# Side-chain swaps in a nanobody against a Brevibacillus helix-turn-helix protein

Target sequence: MSLLTLVKRAQNNDESAMVEIIERFEPKIRKSLRFTDISVREDIHQEIVFRMIKAVKSYRLANESNRLIDREPL

Starting nanobody (VHH) sequence: QVQLVESGGGSVQAGGSLRLSCAASGYLYKFRPIAWFRQAPGKGDERVAVILVGASVTNYADSVKGRFTISQDNAKNTVYLQMNSLKPEDTALYYCASTTLRSWGEPYDNWGQGTQVTVSS

Predicted starting complex, target first:
């Protein structure tokens, strides 16, 4: 199932979709912490996941125009 | 490092129920995924259920939806798998898995040893 489909489902209160997104990103989250002091990694991991949940819920799809503005290169 | 120990396996007739426990040796941090997997003889691993700790949100494999429920008890650092309406094809070694913050190649890198579930027809 595509990431975009999962994001749409999560925005419609499908908790299973949110869990799958977080699960898929766990290796990337952990990799981002690999140079962080082990003593604070747990706290930072929690913050990253919290912010990821917020980002998923606020991600704007290009409704009605069928464009995915947030998918364009920055 | 948190160790995971499964319990509650056993033998049951089809249609029966079992409740598995995954006890953690330490604190289960919020927003970490904890999953139950199973390995049937001659088959690969199947992710059966996932919960995000502290968020009470879950995901299930299609093969167990409506029959299995994952839950947690934060005060006991324990995750449960309630298995109802068991079928012979549910026979497997069931084990729980989590993440550590010390590796990053796989979604799950911290595994229990498992508990056997056998469902007779």
């Amino acid at each position: 199932m595509s990431l975009l489909t999962l994001v749409k489902r999560a925005q419609n209160n499908d908790e299973s979709a949110m869990v799958e997104i977080i699960e898929r990103f766990e290796p990337k989250i952990r990799k981002s912490l690999r140079f962080t002091d082990i003593s604070v990694r747990e706290d930072i991991h929690q913050e990253i996941v919290f912010r990821m949940i917020k980002a998923v819920k606020s991600y704007r799809l290009a409704n009605e125009s069928n464009r995915l503005i947030d998918r364009e290169p920055l | 490092q948190v160790q995971l120990v499964e319990s509650g396996g056993g033998s049951v007739q089809a249609g029966g129920s079992l409740r598995l426990s995954c006890a953690a040796s330490g604190y289960l941090y919020k927003f970490r995924p904890i999953a139950w997997f199973r390995q049937a003889p001659g088959k690969g691993d199947e992710r059966v259920a996932v919960i995000l700790v502290g968020a009470s949100v879950t995901n299930y494999a299609d093969s167990v939806k409506g029959r299995f429920t994952i839950s947690q008890d934060n005060a006991k650092n324990t995750v449960y798998l309630q298995m109802n309406s068991l079928k012979p094809e549910d026979t497997a070694l069931y084990y729980c898995a989590s993440t550590t913050l010390r590796s990053w190649g796989e979604p799950y890198d911290n595994w229990g040893q498992g508990t056997q579930v056998t469902v007779s027809s």

The target was a helix-turn-helix conjugative transposon-like domain-containing protein from Brevibacillus, possibly just one domain of it. The site lay on its helices and included the nonpolar V19, I22, V49 and F50, the acidic E15, E23, E26 and E42, and the basic R30 and R34. In the starting nanobody, CDR1 lay mainly against target E42 to I53, CDR2 against E15 to E23, and CDR3 across the region around R30.

All structures and binding effects described here were computed, and however reasonable they look, none was measured. Nanobody residues are numbered sequentially along the chain, and every swap was in the nanobody.

## The loops along the target's E15 to R30 stretch

The mutant P33L, in CDR1, ranked better than the starting design. Proline had rested against target E26, whereas leucine lay against target I22 and E23. Its longer side chain probably buried more nonpolar surface there. Elsewhere, K30 gained a backbone hydrogen bond to target Q46 and T58 began hydrogen bonding to target E15, while F31 lost touch with target Q46 and L52 with target V19. This became the best design so far.

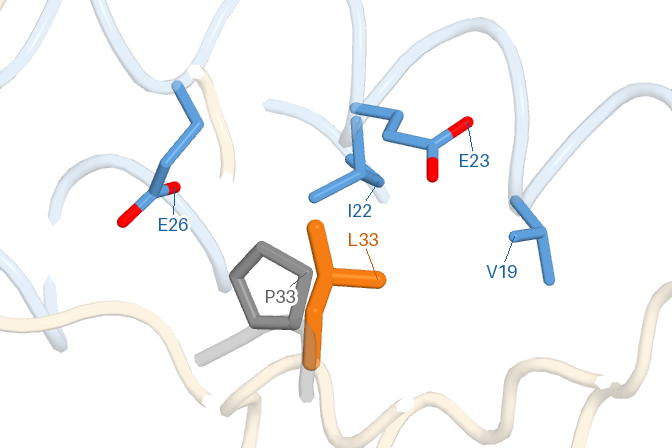
P33L is shown near target V19, I22, E23 and E26, with the old side chain gray, the new one orange and target residues blue. Throughout, dashed lines are the polar contacts of just the one model drawn; the text goes by what most predictions agree on, which may be fewer bonds.

Combining A55N and N59L in CDR2 with P107V and Y108L in CDR3 was predicted to be severely damaging, and no reliable binding arrangement emerged. N59 had hydrogen bonded to the backbone of target S16, and Y108 to target E23, bonds that leucine side chains cannot make. P107 had lain against target E23 and P27, while A55 only grazed target I53. The lost polar groups may have mattered, but no swap could be singled out, and none was kept.

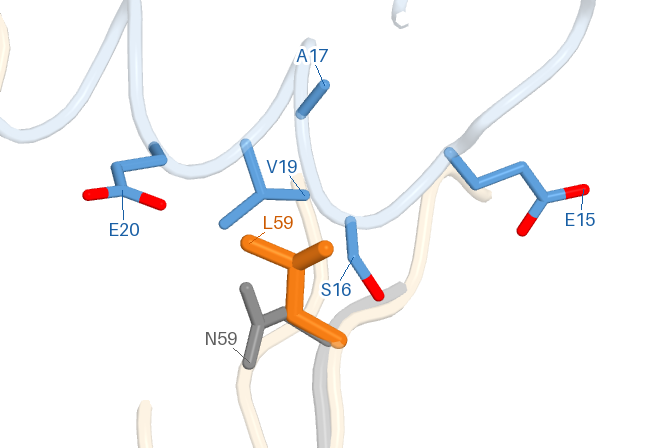
N59L is laid onto the earlier design's pose, near target S16, V19 and E20.

With E106M in CDR3, computed binding went down sharply. E106 had formed a backbone hydrogen bond with target R30, and the methionine mutant could not be placed with confidence. Methionine keeps the same backbone, so the loss may instead reflect removing a negative charge near a basic part of the target.

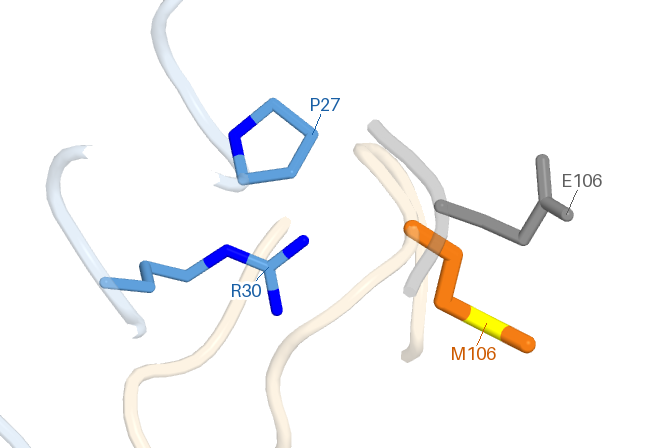
E106M is shown with target P27 and R30.

V57Y, in CDR2, came out far behind in the prediction. Valine had fitted against target E15, M18 and V19, but tyrosine left the complex without a dependable model. A large, rigid ring may have been too bulky for this spot on the helix.

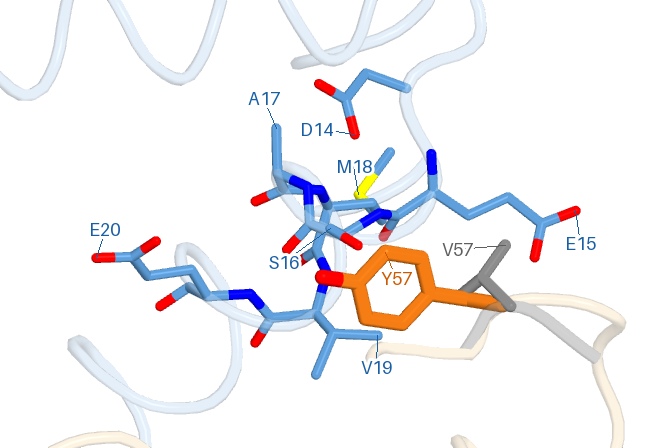
V57Y is overlaid on the earlier design's pose, near target E15, M18 and V19.

The nearby swap A55V was predicted to be tolerated, ranking about level with the best design so far. Valine, like alanine, only brushed target I53, although F31 regained its contact with target Q46. The added methyl groups apparently found little to cover, and the swap was not carried forward.

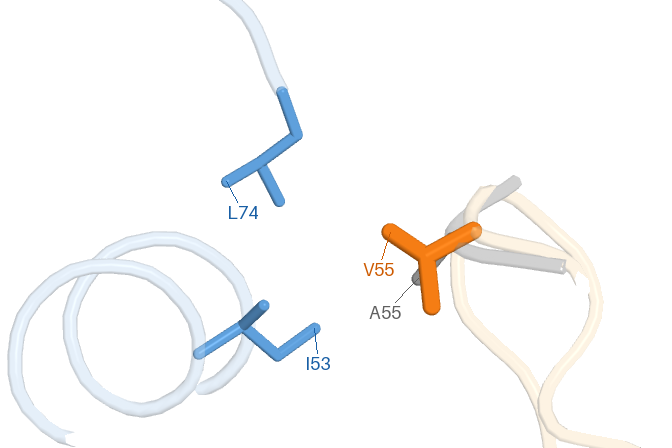
A55V is shown with target I53 and L74.

T100Y, in CDR3, was predicted to destabilize the complex greatly. T100 had made a backbone hydrogen bond with target R30, and the mutant had no trustworthy placement. Replacing a small, branched residue with an aromatic one may have disturbed the loop that presented this bond.

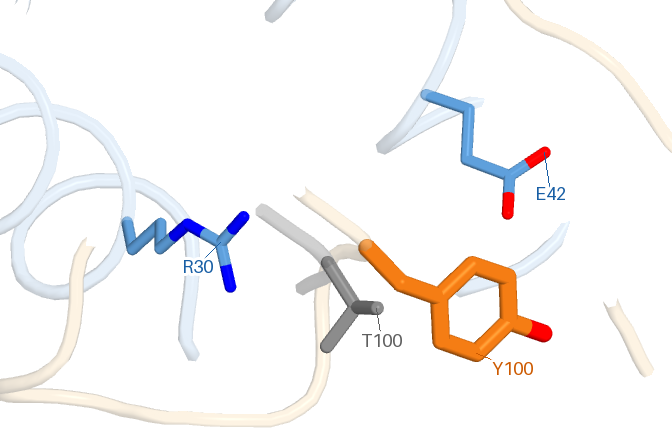
T100Y is shown with target R30 and E42.

## The rim near target E42, R34 and E15

A mutant carrying Y29K, A55P, S56Q and S103P was predicted to be advantageous. In CDR1, K29 still lay against target E42, but lacked tyrosine's hydrogen bond to it and its contact with target Q46. In CDR2, P55 had no consistent contact, and Q56 skimmed target E15 as serine had. In CDR3, P103 settled against target R34, giving up serine's backbone hydrogen bond to target R30, while R102 gained such a bond. F31 again reached target Q46, but K30 and T58 lost their hydrogen bonds to the target.

Lysine may have suited the acidic surroundings of target E42, and the prolines may have stiffened their loops, although the individual contributions were unresolved. All four swaps entered the best design so far.

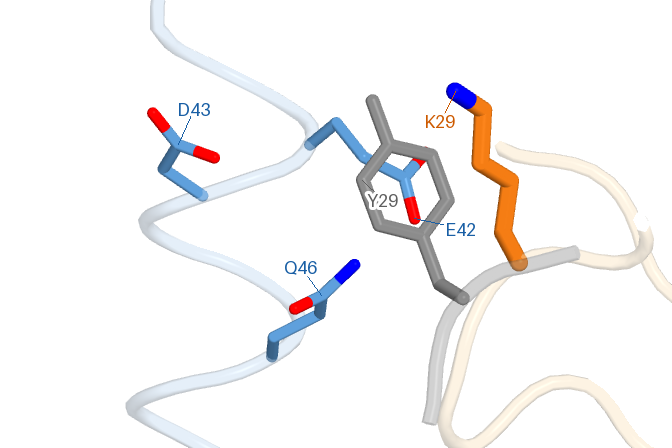
Y29K is shown with target E42, D43 and Q46.

Computed binding went up when V57L and P107T were added together. Valine had touched target E15 and V19, and leucine now reached E15 and M18. Threonine moved the contacts of position 107 from target P27 to E23 and E26, while keeping the backbone hydrogen bond to target R30. T58 also recovered a backbone hydrogen bond to target E15. Leucine plausibly suited the nonpolar methionine, and a hydroxyl the glutamates, but either swap could have supplied the gain. Both were carried forward.

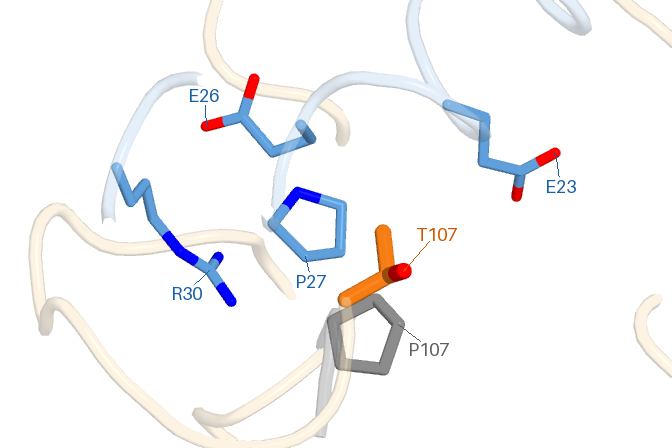
P107T is shown with target E23, E26, P27 and R30.

## CDR3 and its partners around target R30

E106F ranked worse than the best design so far. Phenylalanine preserved the backbone hydrogen bond to target R30, and the only contact lost was the distant one between K30 and target Q46. As with methionine, the result was consistent with a preference for negative charge here, although E106 showed no salt bridge.

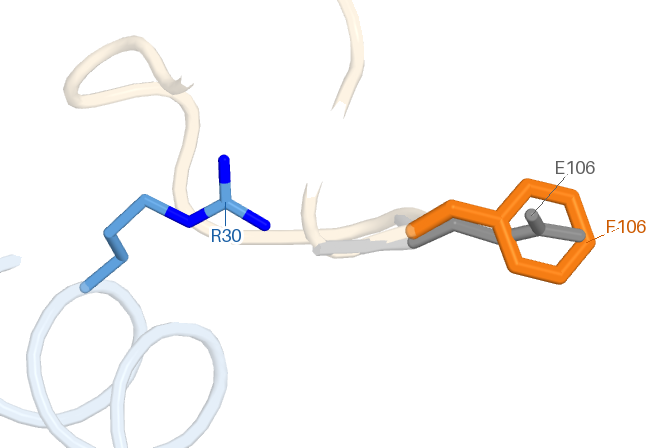
E106F is shown with target R30.

R102L was predicted to be highly damaging. The backbone hydrogen bond to target R30 survived, but W104 came away from target R34 and K30 from target Q46, while F31 gained target I53. These shifts did not clearly explain so large a drop. Arginine may have helped through its charge or by supporting the loop's shape.

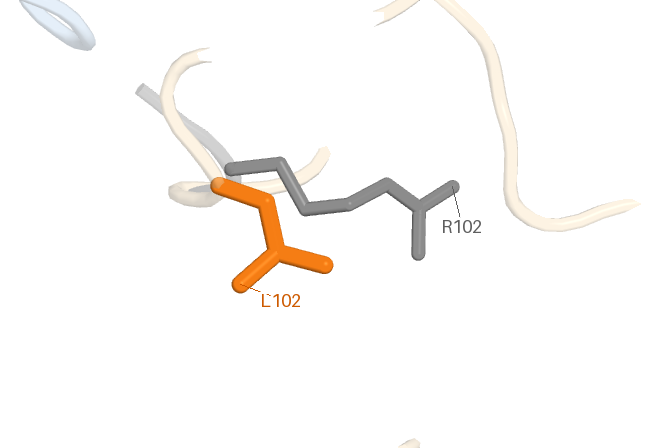
R102L is shown with no target residue close enough to be drawn.

Together, K29R, K30S, L57R and P103S came out far behind in the prediction, which gave no convincing complex. The original residues had touched target E42, Q46, E15 with M18, and R34, respectively. Arginine at 57 put a charge where leucine had covered target M18, and serine at 103 restored flexibility to CDR3. Either could have hurt, as could the CDR1 swaps, and the design was left unchanged.

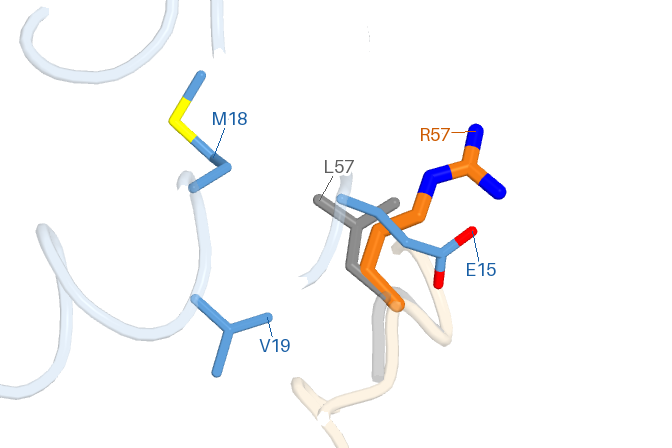
L57R is laid onto the earlier design's pose, near target E15, M18 and V19.

The CDR3 mutant P103R, G105P, T107S and Y108I ranked far worse, and its position on the target was uncertain. Arginine brought positive charge to where P103 had met target R34, and proline constrained a glycine that had lightly touched target P27 and R30. Serine removed a methyl group beside target E23 and E26, and isoleucine lacked the hydroxyl with which Y108 could bond to E23. Any of these might have contributed.

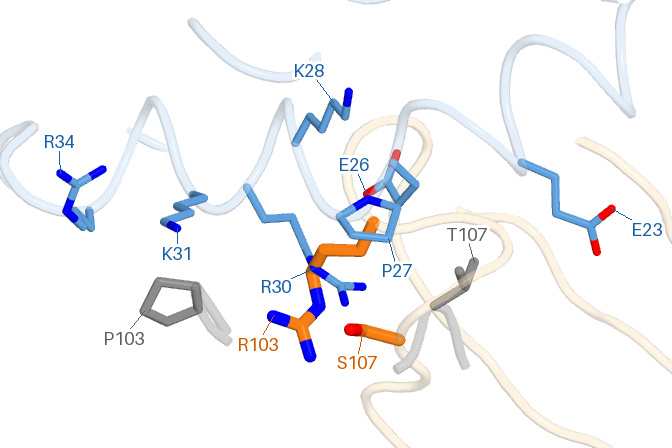
T107S and P103R are overlaid on the earlier design's pose, near target E23, E26, R30 and R34.

For R102W, computed binding fell steeply. Tryptophan made only glancing contact with target R30, without the backbone hydrogen bond, and K30 lost target Q46. Since leucine had kept that bond and also fared badly, the likelier common cause was the loss of arginine itself.

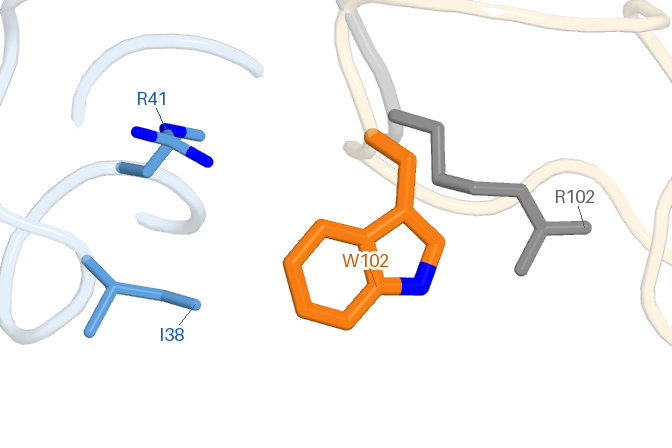
R102W is shown with target I38 and R41.

## The flanks near target E15, S16 and Q46

Pairing T58E in CDR2 with P103L in CDR3 was predicted to destabilize the complex strongly, leaving no credible bound model. T58 had hydrogen bonded to target E15, so glutamate there risked repulsion between like charges. Leucine removed the proline ring that had rested on target R34. The two effects could not be separated.

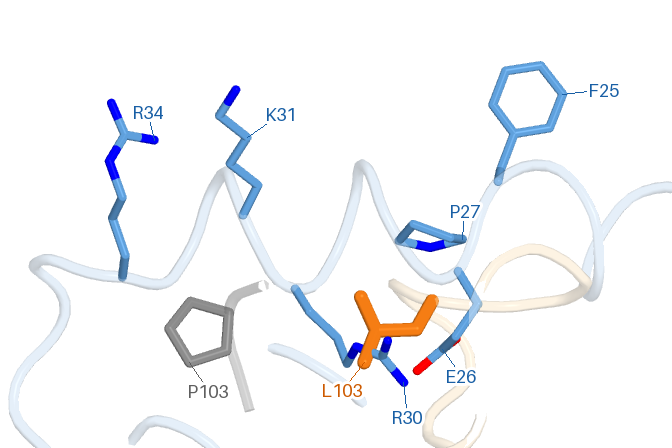
P103L is laid onto the earlier design's pose, near target R30, K31 and R34.

A mutant with L57I, T58N, P103I and Y108P also ranked far worse and could not be positioned reliably. Isoleucine changed the branching against target E15 and M18, and asparagine altered the group bonding to E15. The CDR3 swaps removed the proline at target R34 and the tyrosine at target E23. Even the conservative swaps may have spoiled a close fit, but none was examined alone.

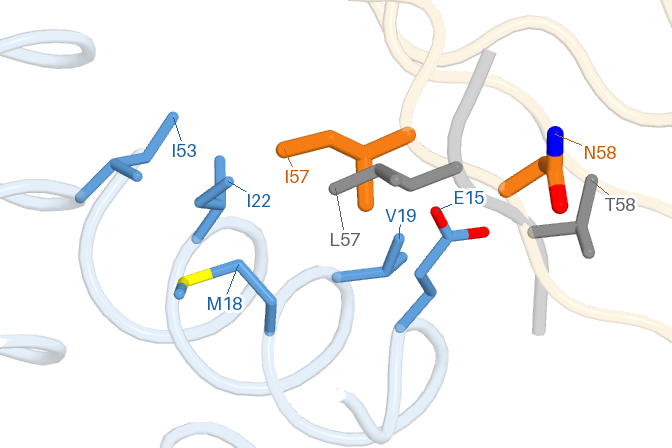
L57I and T58N are shown with target E15, M18, V19 and I22.

N59T left computed binding essentially unchanged. Threonine kept asparagine's contacts with target S16 and V19 and added hydrogen bonds to S16 and E20, while K30 lost target Q46. Such bonds may only have replaced bonds to water, bringing no net gain. N59 was retained.

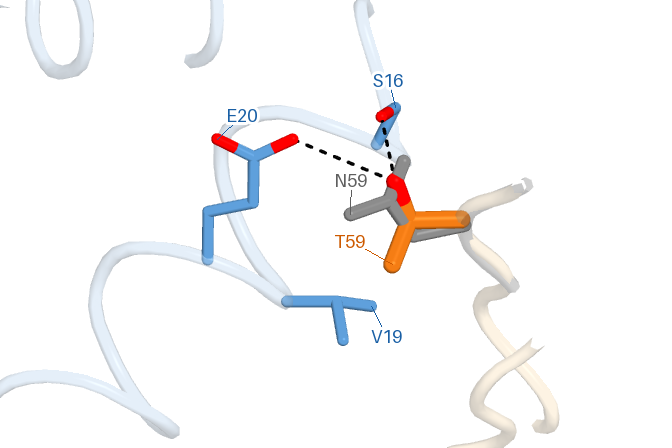
N59T is shown with target S16, V19 and E20.

The combination of K29S, K30Y, F31L and L52M was predicted to be very damaging, with no well-defined complex. It removed the lysines beside target E42 and Q46, shrank the side chain covering target Q46, V49 and F50, and replaced the leucine on target I22. Weaker nonpolar packing and lost positive charge were both possible causes. These swaps were discarded.

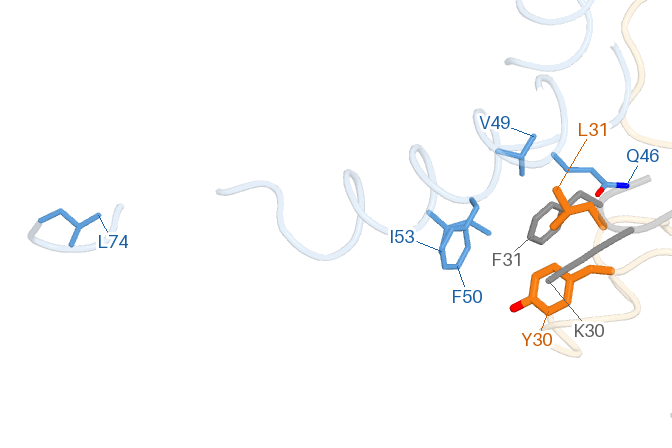
F31L and K30Y are shown with target Q46, V49, F50 and I53.

## The interface as a whole

The best design overall carried Y29K, P33L, A55P, S56Q, V57L, S103P and P107T. It ranked far better than the start, and its interface was predicted with confidence.

Final nanobody sequence: QVQLVESGGGSVQAGGSLRLSCAASGYLKKFRLIAWFRQAPGKGDERVAVILVGPQLTNYADSVKGRFTISQDNAKNTVYLQMNSLKPEDTALYYCASTTLRPWGETYDNWGQGTQVTVSS

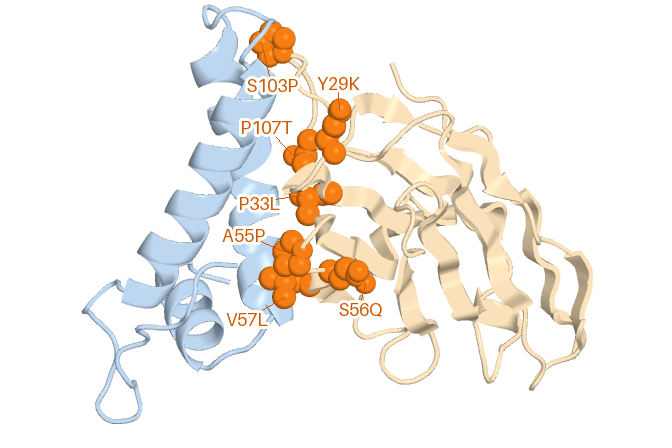
The whole final complex is shown with the target pale blue, the binder pale orange and the side chains that differ from the start as orange spheres.

The predictions favored nonpolar side chains on the target's nonpolar patches: L33 and L52 on target I22, V50 on V19, L57 on M18, and F31 on V49 and F50. Among these, only L33 was shown to help by a single swap. Around them, the best model met target glutamates with basic or hydroxyl-bearing residues: K29 and R32 at target E42, framework R47 and Y108 at E23, T107 at E23 and E26, and T58 at E15. CDR3 held target R30 through the D109 salt bridge and backbone hydrogen bonds from R102, E106 and T107, while P103 and W104 covered target R34. Many of these residues were never varied alone, so their roles were inferred from contacts.

Single swaps argued for keeping R102 and E106 rather than making them hydrophobic, and for avoiding tyrosine at 57 and 100. Every mutant that replaced P103 or Y108 ranked far worse, though always alongside other swaps. The predictions allowed some latitude at 55, which took valine or proline, and at 59, where either small polar residue, asparagine or threonine, served about equally well.